User: The target is an IraD/Gp25-like domain-containing protein: MIGMDASTGKPLGGEDHLRQSVRDILSTPLGSRIGRREYGSLLPELLDQPMNAIGRMRLIAATALALARWEPRIRVTAVAVAPAATGVTTMTIDATRLDVPAPNARTRLLVPLARTA

The starting design is an 89-residue minibinder: SKKKLGILFGLLRAYKHLLKADPDYGGDDDDDDDDDDIDVEKELEKGGDGSDFPPEMEKELDDIMSNPDLTLKEQLRRMKKLIKKYRNQ

Computed backbone of the complex, before any changes:
């Protein structure tokens, strides 16, 4: 099972919520939420395009944009998109958590970009 | 062709615009553009066809984008250098 697991119940509580929010932002098509049509990202639309160099540049920029707009608890520092030998493209997001003291503020999120039916 | 480079320039301007919101970006890139309040989402949607770059340029772009050790700022810097290299050929 490669999706998010939202049931850990950690005492900090924040990291699971952050991961869920990031997934929600990136998987929500722009314009699909009534009353908040700017919420979401271009990723669902961009994933329908060929995964070439321009397509991957778009994915990186769209991810950074969406998280900068809608997830104020992090500052994205790096986004990488690797071509997948297995047919699953993985996006790696490095970010600094703005709600956590410095030694534990860095986080890395792995987001599989496979389109699944 | 120069049409494909124009798309790439547009994407890099959107990329640069995103990074200007970062106070640590430090980009005083004098791209004599008038900064027309680039709508990053609109630039990302202007997609077109796939890319049609020279194979060696595409490999270099792939190396930049797949390296998780590069920050967005460093990615942008390397992409700009790469485009300048191939524009002058």

How does it sit?

Advisor: All structures and binding effects here are computed, not measured. Binder Leu8, Leu11, Tyr15, Leu44 and Met65 gather around the target helix bearing Met57, Arg58 and Ala61. Binder Met65, Leu72 and Gln75 hydrogen-bond to the backbone of a neighbouring target strand.

User: How's binding affected by Gly48→Asn, Asn67→Asp and Met79→Tyr in the binder?

Advisor: Positively, by prediction, making this mutant the current lead. Asn48 hydrogen-bonds to target Asn52 and the Pro50 backbone, plausibly anchoring a loop that glycine left loose. Positions 67 and 79 keep similar contacts, though no mutation is isolated.

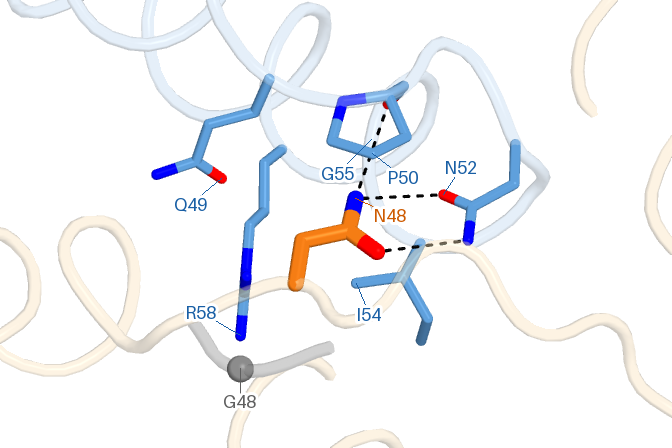
Gly48→Asn, old residue gray and new orange, with target Pro50, Asn52 and Arg58 in blue. Throughout, dashed lines are the polar contacts of just the one model drawn; the description keeps to bonds found in a majority of the models.

User: With Glu41→Ile, Gln75→Leu and Tyr79→Lys, does the binder hold on differently?

Advisor: Yes, its predicted hold is far worse, with no reliable pose. Isoleucine cannot keep the salt bridge to target Arg69, nor leucine the hydrogen bond to target Val79, and lysine would bring charge beside target Met57. Any could contribute.

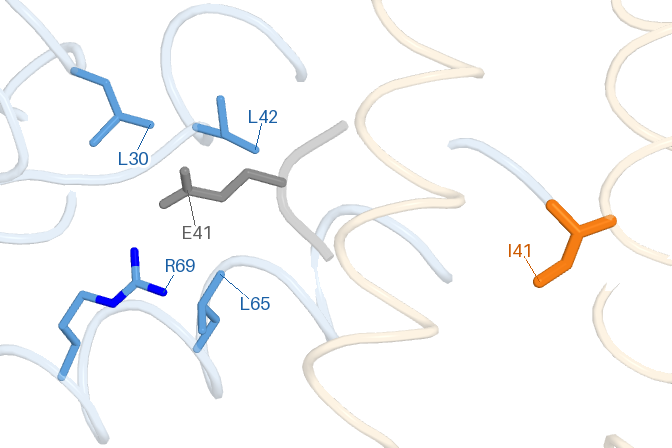
Glu41→Ile laid onto the earlier pose, near target Leu42 and Arg69.

User: Predict the consequence of Met65→Asn and Ser66→Ala for target engagement.

Advisor: Probably little change, so the lead stays. Asn65 retains most of methionine's contacts and hydrogen-bonds to the target's Ala53 backbone, while Ala66 meets target Ala82. These gains may offset the lost hydrophobic bulk.

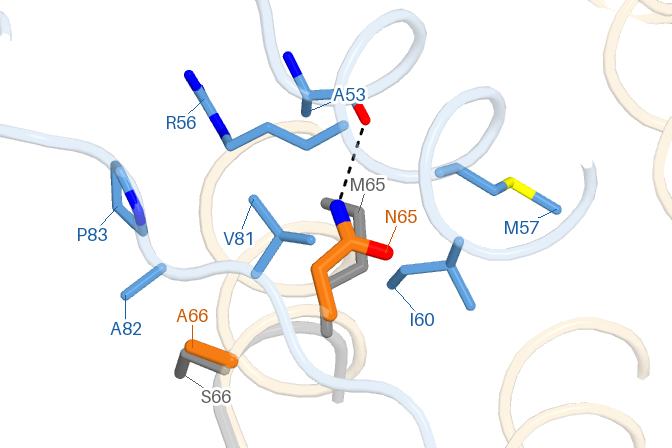
Met65→Asn and Ser66→Ala, with target Ala53, Met57 and Ala82.

User: Characterise the binding outcome of Lys46→Pro, Phe53→Met and Leu61→His.

Advisor: Severely impaired in the prediction, without a dependable pose. Binder Phe53 and Leu61 covered target Ala53, and Lys46's backbone bonded to target Arg58. Proline may distort that loop, and histidine may be too polar for the patch.

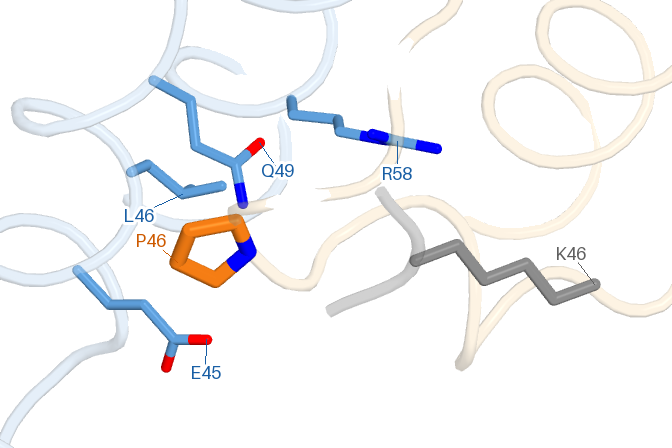
Lys46→Pro laid onto the earlier pose, near target Gln49 and Arg58.

User: Does Ile7→Glu with Glu45→Arg represent an improvement?

Advisor: Yes, a predicted improvement, and the new lead. Binder Glu45 sat near the target's own Glu45, so arginine turns a likely repulsion into a salt bridge. That plausibly outweighs position 7's reduced contact with target Ile54.

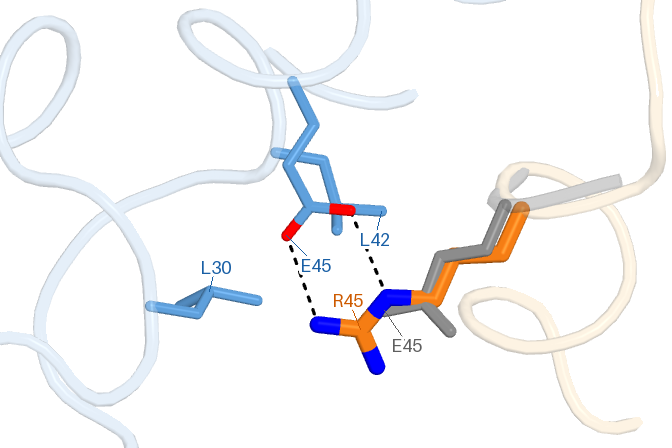
Glu45→Arg, with target Leu42 and Glu45.

User: How's binding affected by Gly47→Asn, Leu72→Thr and Tyr79→Leu?

Advisor: Very negatively, as modelled, and the pose becomes uncertain. Leu72 lay against target Thr77, and Tyr79 against target Met57. Smaller replacements might underfill those sites, but the cause is unresolved.

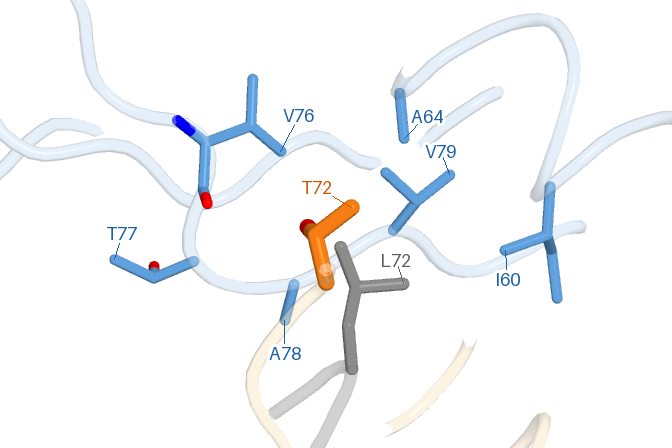
Leu72→Thr, with target Thr77 and Val79.

User: If we swap in Tyr15→Phe, Pro68→Ile and Gln75→Lys, does the hold change?

Advisor: Not really, by prediction, and the lead stands. Phe15 loses the hydrogen bond to target Met57 but still covers target Ile60 and Ala61. Lys75 preserves the bond to target Val79. Ile68 reaches further across the target's strands, while binder Asp69 loses its salt bridge to target Arg108.

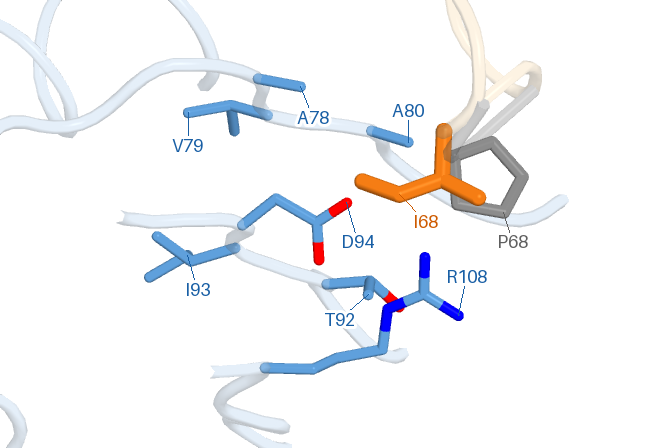
Pro68→Ile, with target Ala78, Asp94 and Arg108.

User: What should Asp24→Trp, Asp67→Leu and Leu70→Phe do to engagement?

Advisor: Probably weaken it. Trp24 gains contact with target Arg75, while positions 67 and 70 still only graze the target. The contacts don't explain the decline.

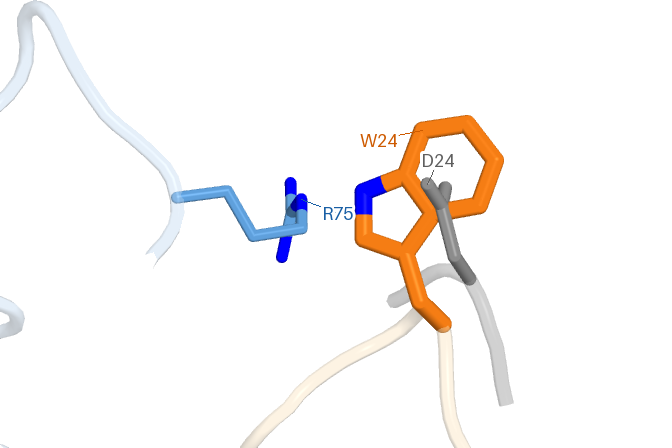
Asp24→Trp, with target Arg75.

User: Characterise binding after Lys4→Gln, Arg45→Ile and Gln75→Ala.

Advisor: Impaired, as computed. Ile45 still touches target Leu42 but cannot pair with target Glu45, and Ala75 loses the bond to the target's Val79 backbone. Position 4 stays peripheral, so those polar losses are likelier causes.

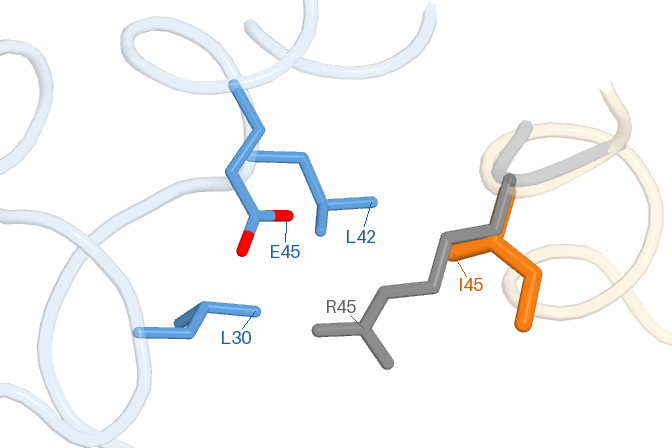
Arg45→Ile, with target Leu42 and Glu45.

User: Is the mutant with Asp22→Gln, Leu44→Val and Arg45→Phe an improvement?

Advisor: No, a large predicted regression. Salt bridges to target Arg75 and Glu45 disappear, and the shorter Val44 no longer reaches target Arg58 or Ala61. Charge pairing and packing seem to suffer together.

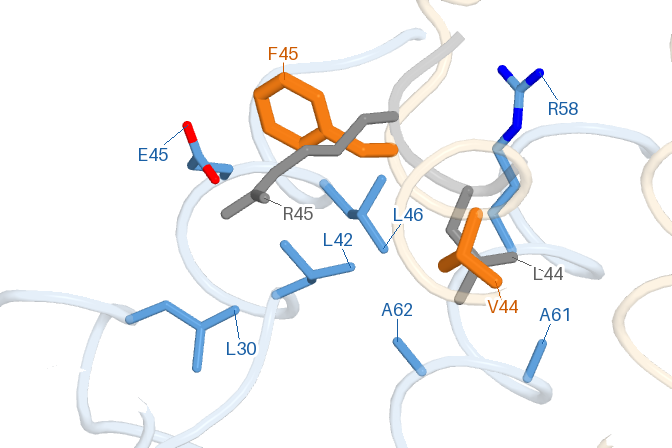
Leu44→Val and Arg45→Phe, with target Leu42, Glu45, Arg58 and Ala61.

User: How's binding affected by Leu18→Ser, Lys46→Met and Asn48→Asp?

Advisor: Negatively, by prediction. Asp48, lacking asparagine's side-chain hydrogen-bond donor, loses target Pro50 and Asn52. Ser18 trades target Ala61 for Ala64, while Met46 keeps the backbone bond to target Arg58.

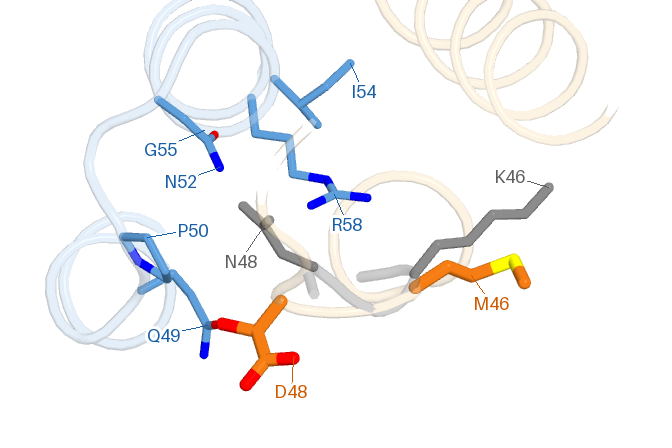
Asn48→Asp and Lys46→Met, with target Pro50, Asn52 and Arg58.

User: With Glu7→Asp and Tyr15→Ser, does it hold on differently?

Advisor: Yes, it is expected to hold less well. Serine abandons the ring's contacts with target Met57, Ile60 and Ala61, Asp7 leaves target Ile54, and the pose shifts. Since phenylalanine was tolerated, the ring probably matters more than the hydroxyl.

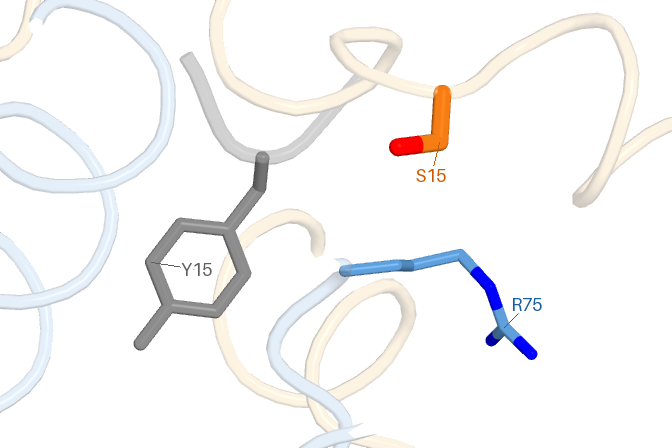
Tyr15→Ser, with the old binder laid onto the new pose and target Arg75 drawn.

User: Predict the consequence of Asp33→Phe, Gly47→Pro and Pro68→Ile.

Advisor: Probably stronger engagement, and this becomes the current lead. Ile68 adds packing against target Ala78 and Asp94, Pro47 gives up a backbone bond to target Arg58, and Phe33 makes no lasting contact. Ile68's reach may help, but it brought no net gain with different companions, so credit is uncertain.

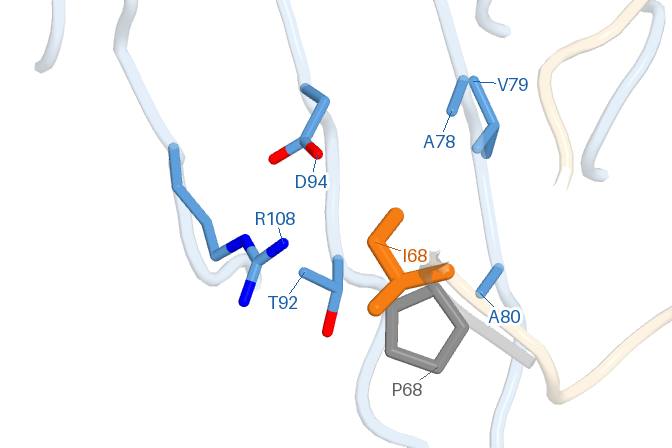
Pro68→Ile, with target Ala78, Ala80, Thr92 and Asp94.

User: Characterise the outcome of Pro47→Tyr, Asn48→Lys and Ile68→Pro.

Advisor: Impaired binding, as modelled. Neither Tyr47 nor Lys48 settles against the target, so the bonds to target Pro50 and Asn52 vanish. Pro68 covers less of the strands, although binder Asp69 pairs with target Arg108 again.

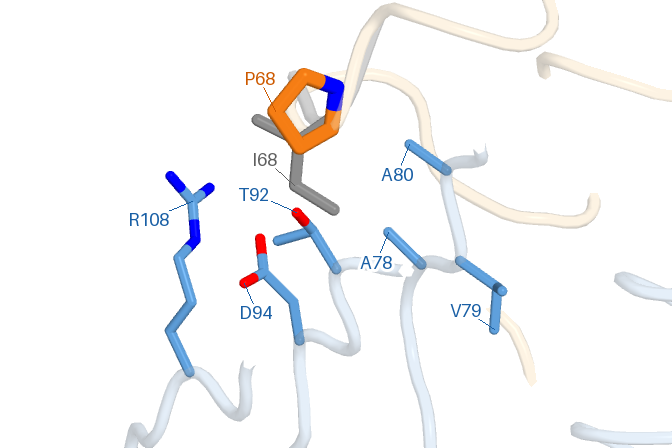
Ile68→Pro, with target Ala78, Asp94 and Arg108.

User: Do Leu11→Gly and Asp22→Gly improve binding?

Advisor: No, a regression is predicted. Gly11 has no side chain to rest on target Met57 and Arg58, and the binder repositions. Glycine may also loosen the helix. Asp22 had only a glancing contact with target Arg75 to lose.

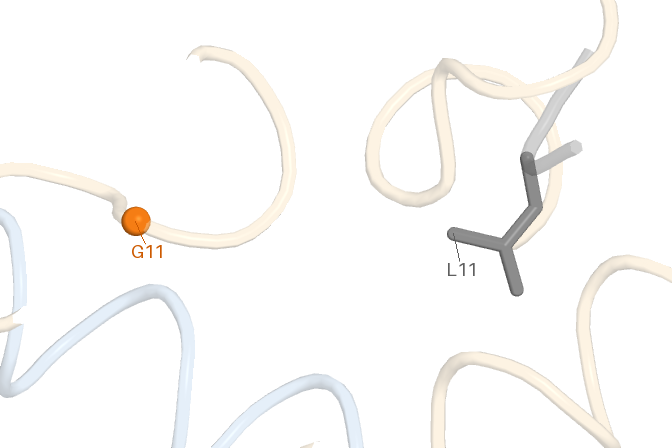
Leu11→Gly, with the old binder laid onto the new pose.

User: How's binding affected by Lys4→Leu, Asp22→Gln and Ser51→Thr?

Advisor: Hardly at all, by prediction, so the lead remains. Gln22 gains a hydrogen bond to the target's Val76 backbone, Thr51 keeps the backbone bond to target Asn52, and Leu4 sits clear. These positions appear fairly tolerant.

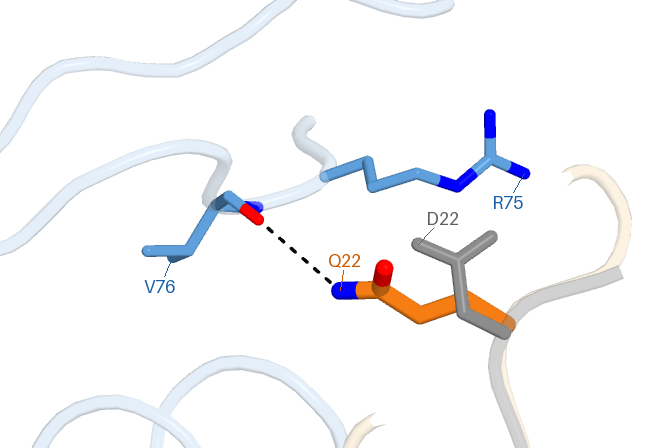
Asp22→Gln, with target Arg75 and Val76.

User: Does swapping in Asp24→Trp, Asn48→Thr and Leu72→Tyr alter the hold?

Advisor: Yes, the computed hold is much weaker. In this lead Asp24 forms a salt bridge with target Arg75, which tryptophan can only lean against. Thr48 loses the bonds to target Pro50 and Asn52. Tyr72 keeps its backbone bond but moves its packing from target Thr77 and Val79 to Ile60.

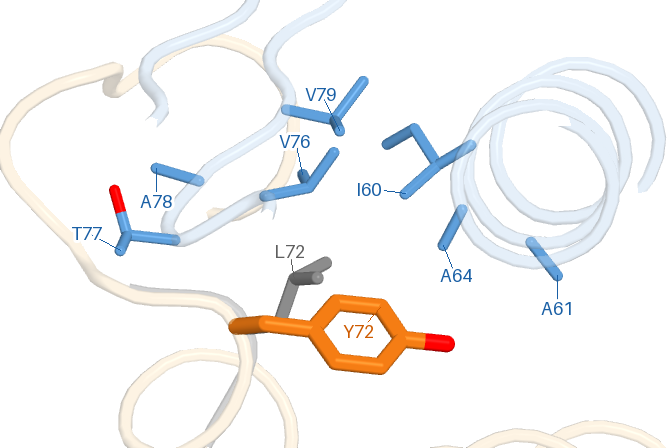
Leu72→Tyr, with target Ile60, Thr77 and Val79.

User: Predict engagement after Leu11→Trp, Phe53→Arg and Gln75→Ile.

Advisor: Probably far weaker. Trp11 loses target Met57, Arg53 loses target Ala53, and Ile75's side chain cannot hydrogen-bond to target Val79. Bulk, charge and lost polarity, respectively, may each spoil the fit.

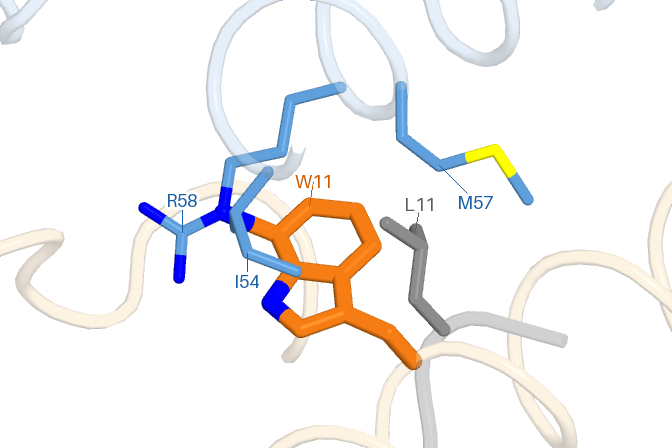
Leu11→Trp, with target Ile54, Met57 and Arg58.

User: Characterise binding with Arg45→Glu, Asn48→Lys and Ile68→Pro.

Advisor: Greatly impaired, by prediction. The salt bridge to target Glu45 goes, Lys48 brings positive charge close to target Arg58, and Pro68 merely brushes the strands that isoleucine covered.

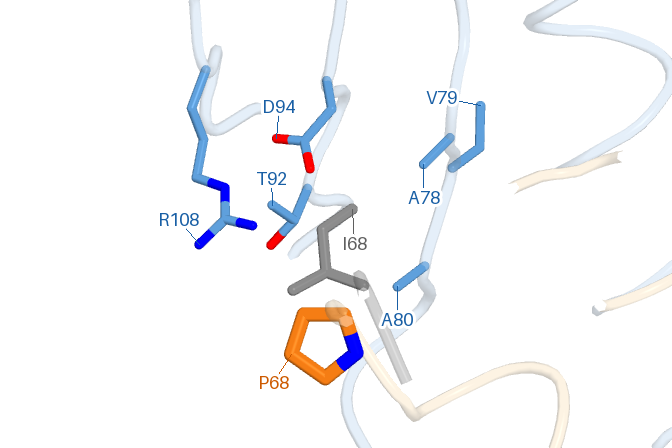
Ile68→Pro, with target Ala80, Asp94 and Arg108.

User: Which design comes out best?

Advisor: The current lead, with a confidently modelled interface and far better predicted binding than the start. It carries Ile7→Glu, Asp33→Phe, Glu45→Arg, Gly47→Pro, Gly48→Asn, Asn67→Asp, Pro68→Ile and Met79→Tyr.

Its sequence is: SKKKLGELFGLLRAYKHLLKADPDYGGDDDDDFDDDDIDVEKELRKPNDGSDFPPEMEKELDDIMSDIDLTLKEQLRRYKKLIKKYRNQ

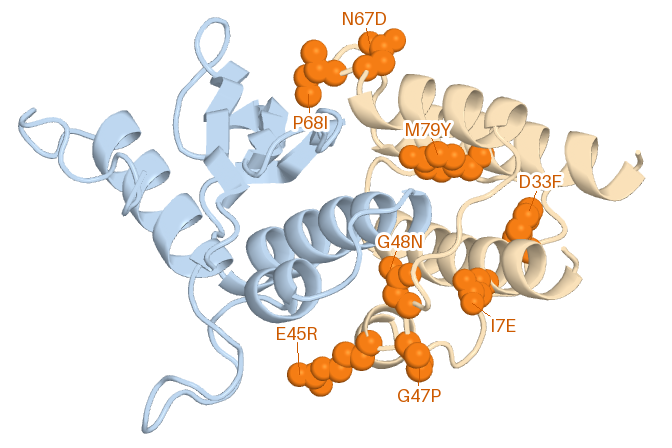
The final complex, target pale blue and binder pale orange, with side chains that differ from the start as orange spheres.

User: What does this target want from a binder?

Advisor: The predictions favor a fitted hydrophobic face around the target's Ala53 to Ala61 stretch: leucines at binder positions 11 and 44, and aromatic rings at 15 and 53. Along the target's strands, they favor binder Leu72, probably Ile68, and a hydrogen-bond donor at 75 for the target's Val79 backbone.

Around that core, they favor matched polar partners: binder Asn48 for target Pro50 and Asn52, Arg45 for target Glu45, and acidic residues at 41 and 24 for target Arg69 and Arg75.

They disfavor stripping side chains from 11 or 15, shortening 44, enlarging 11 or 72, replacing Asn48, and putting nonpolar residues at 45 or 75. Because the mutations came in groups, each preference remains an inference.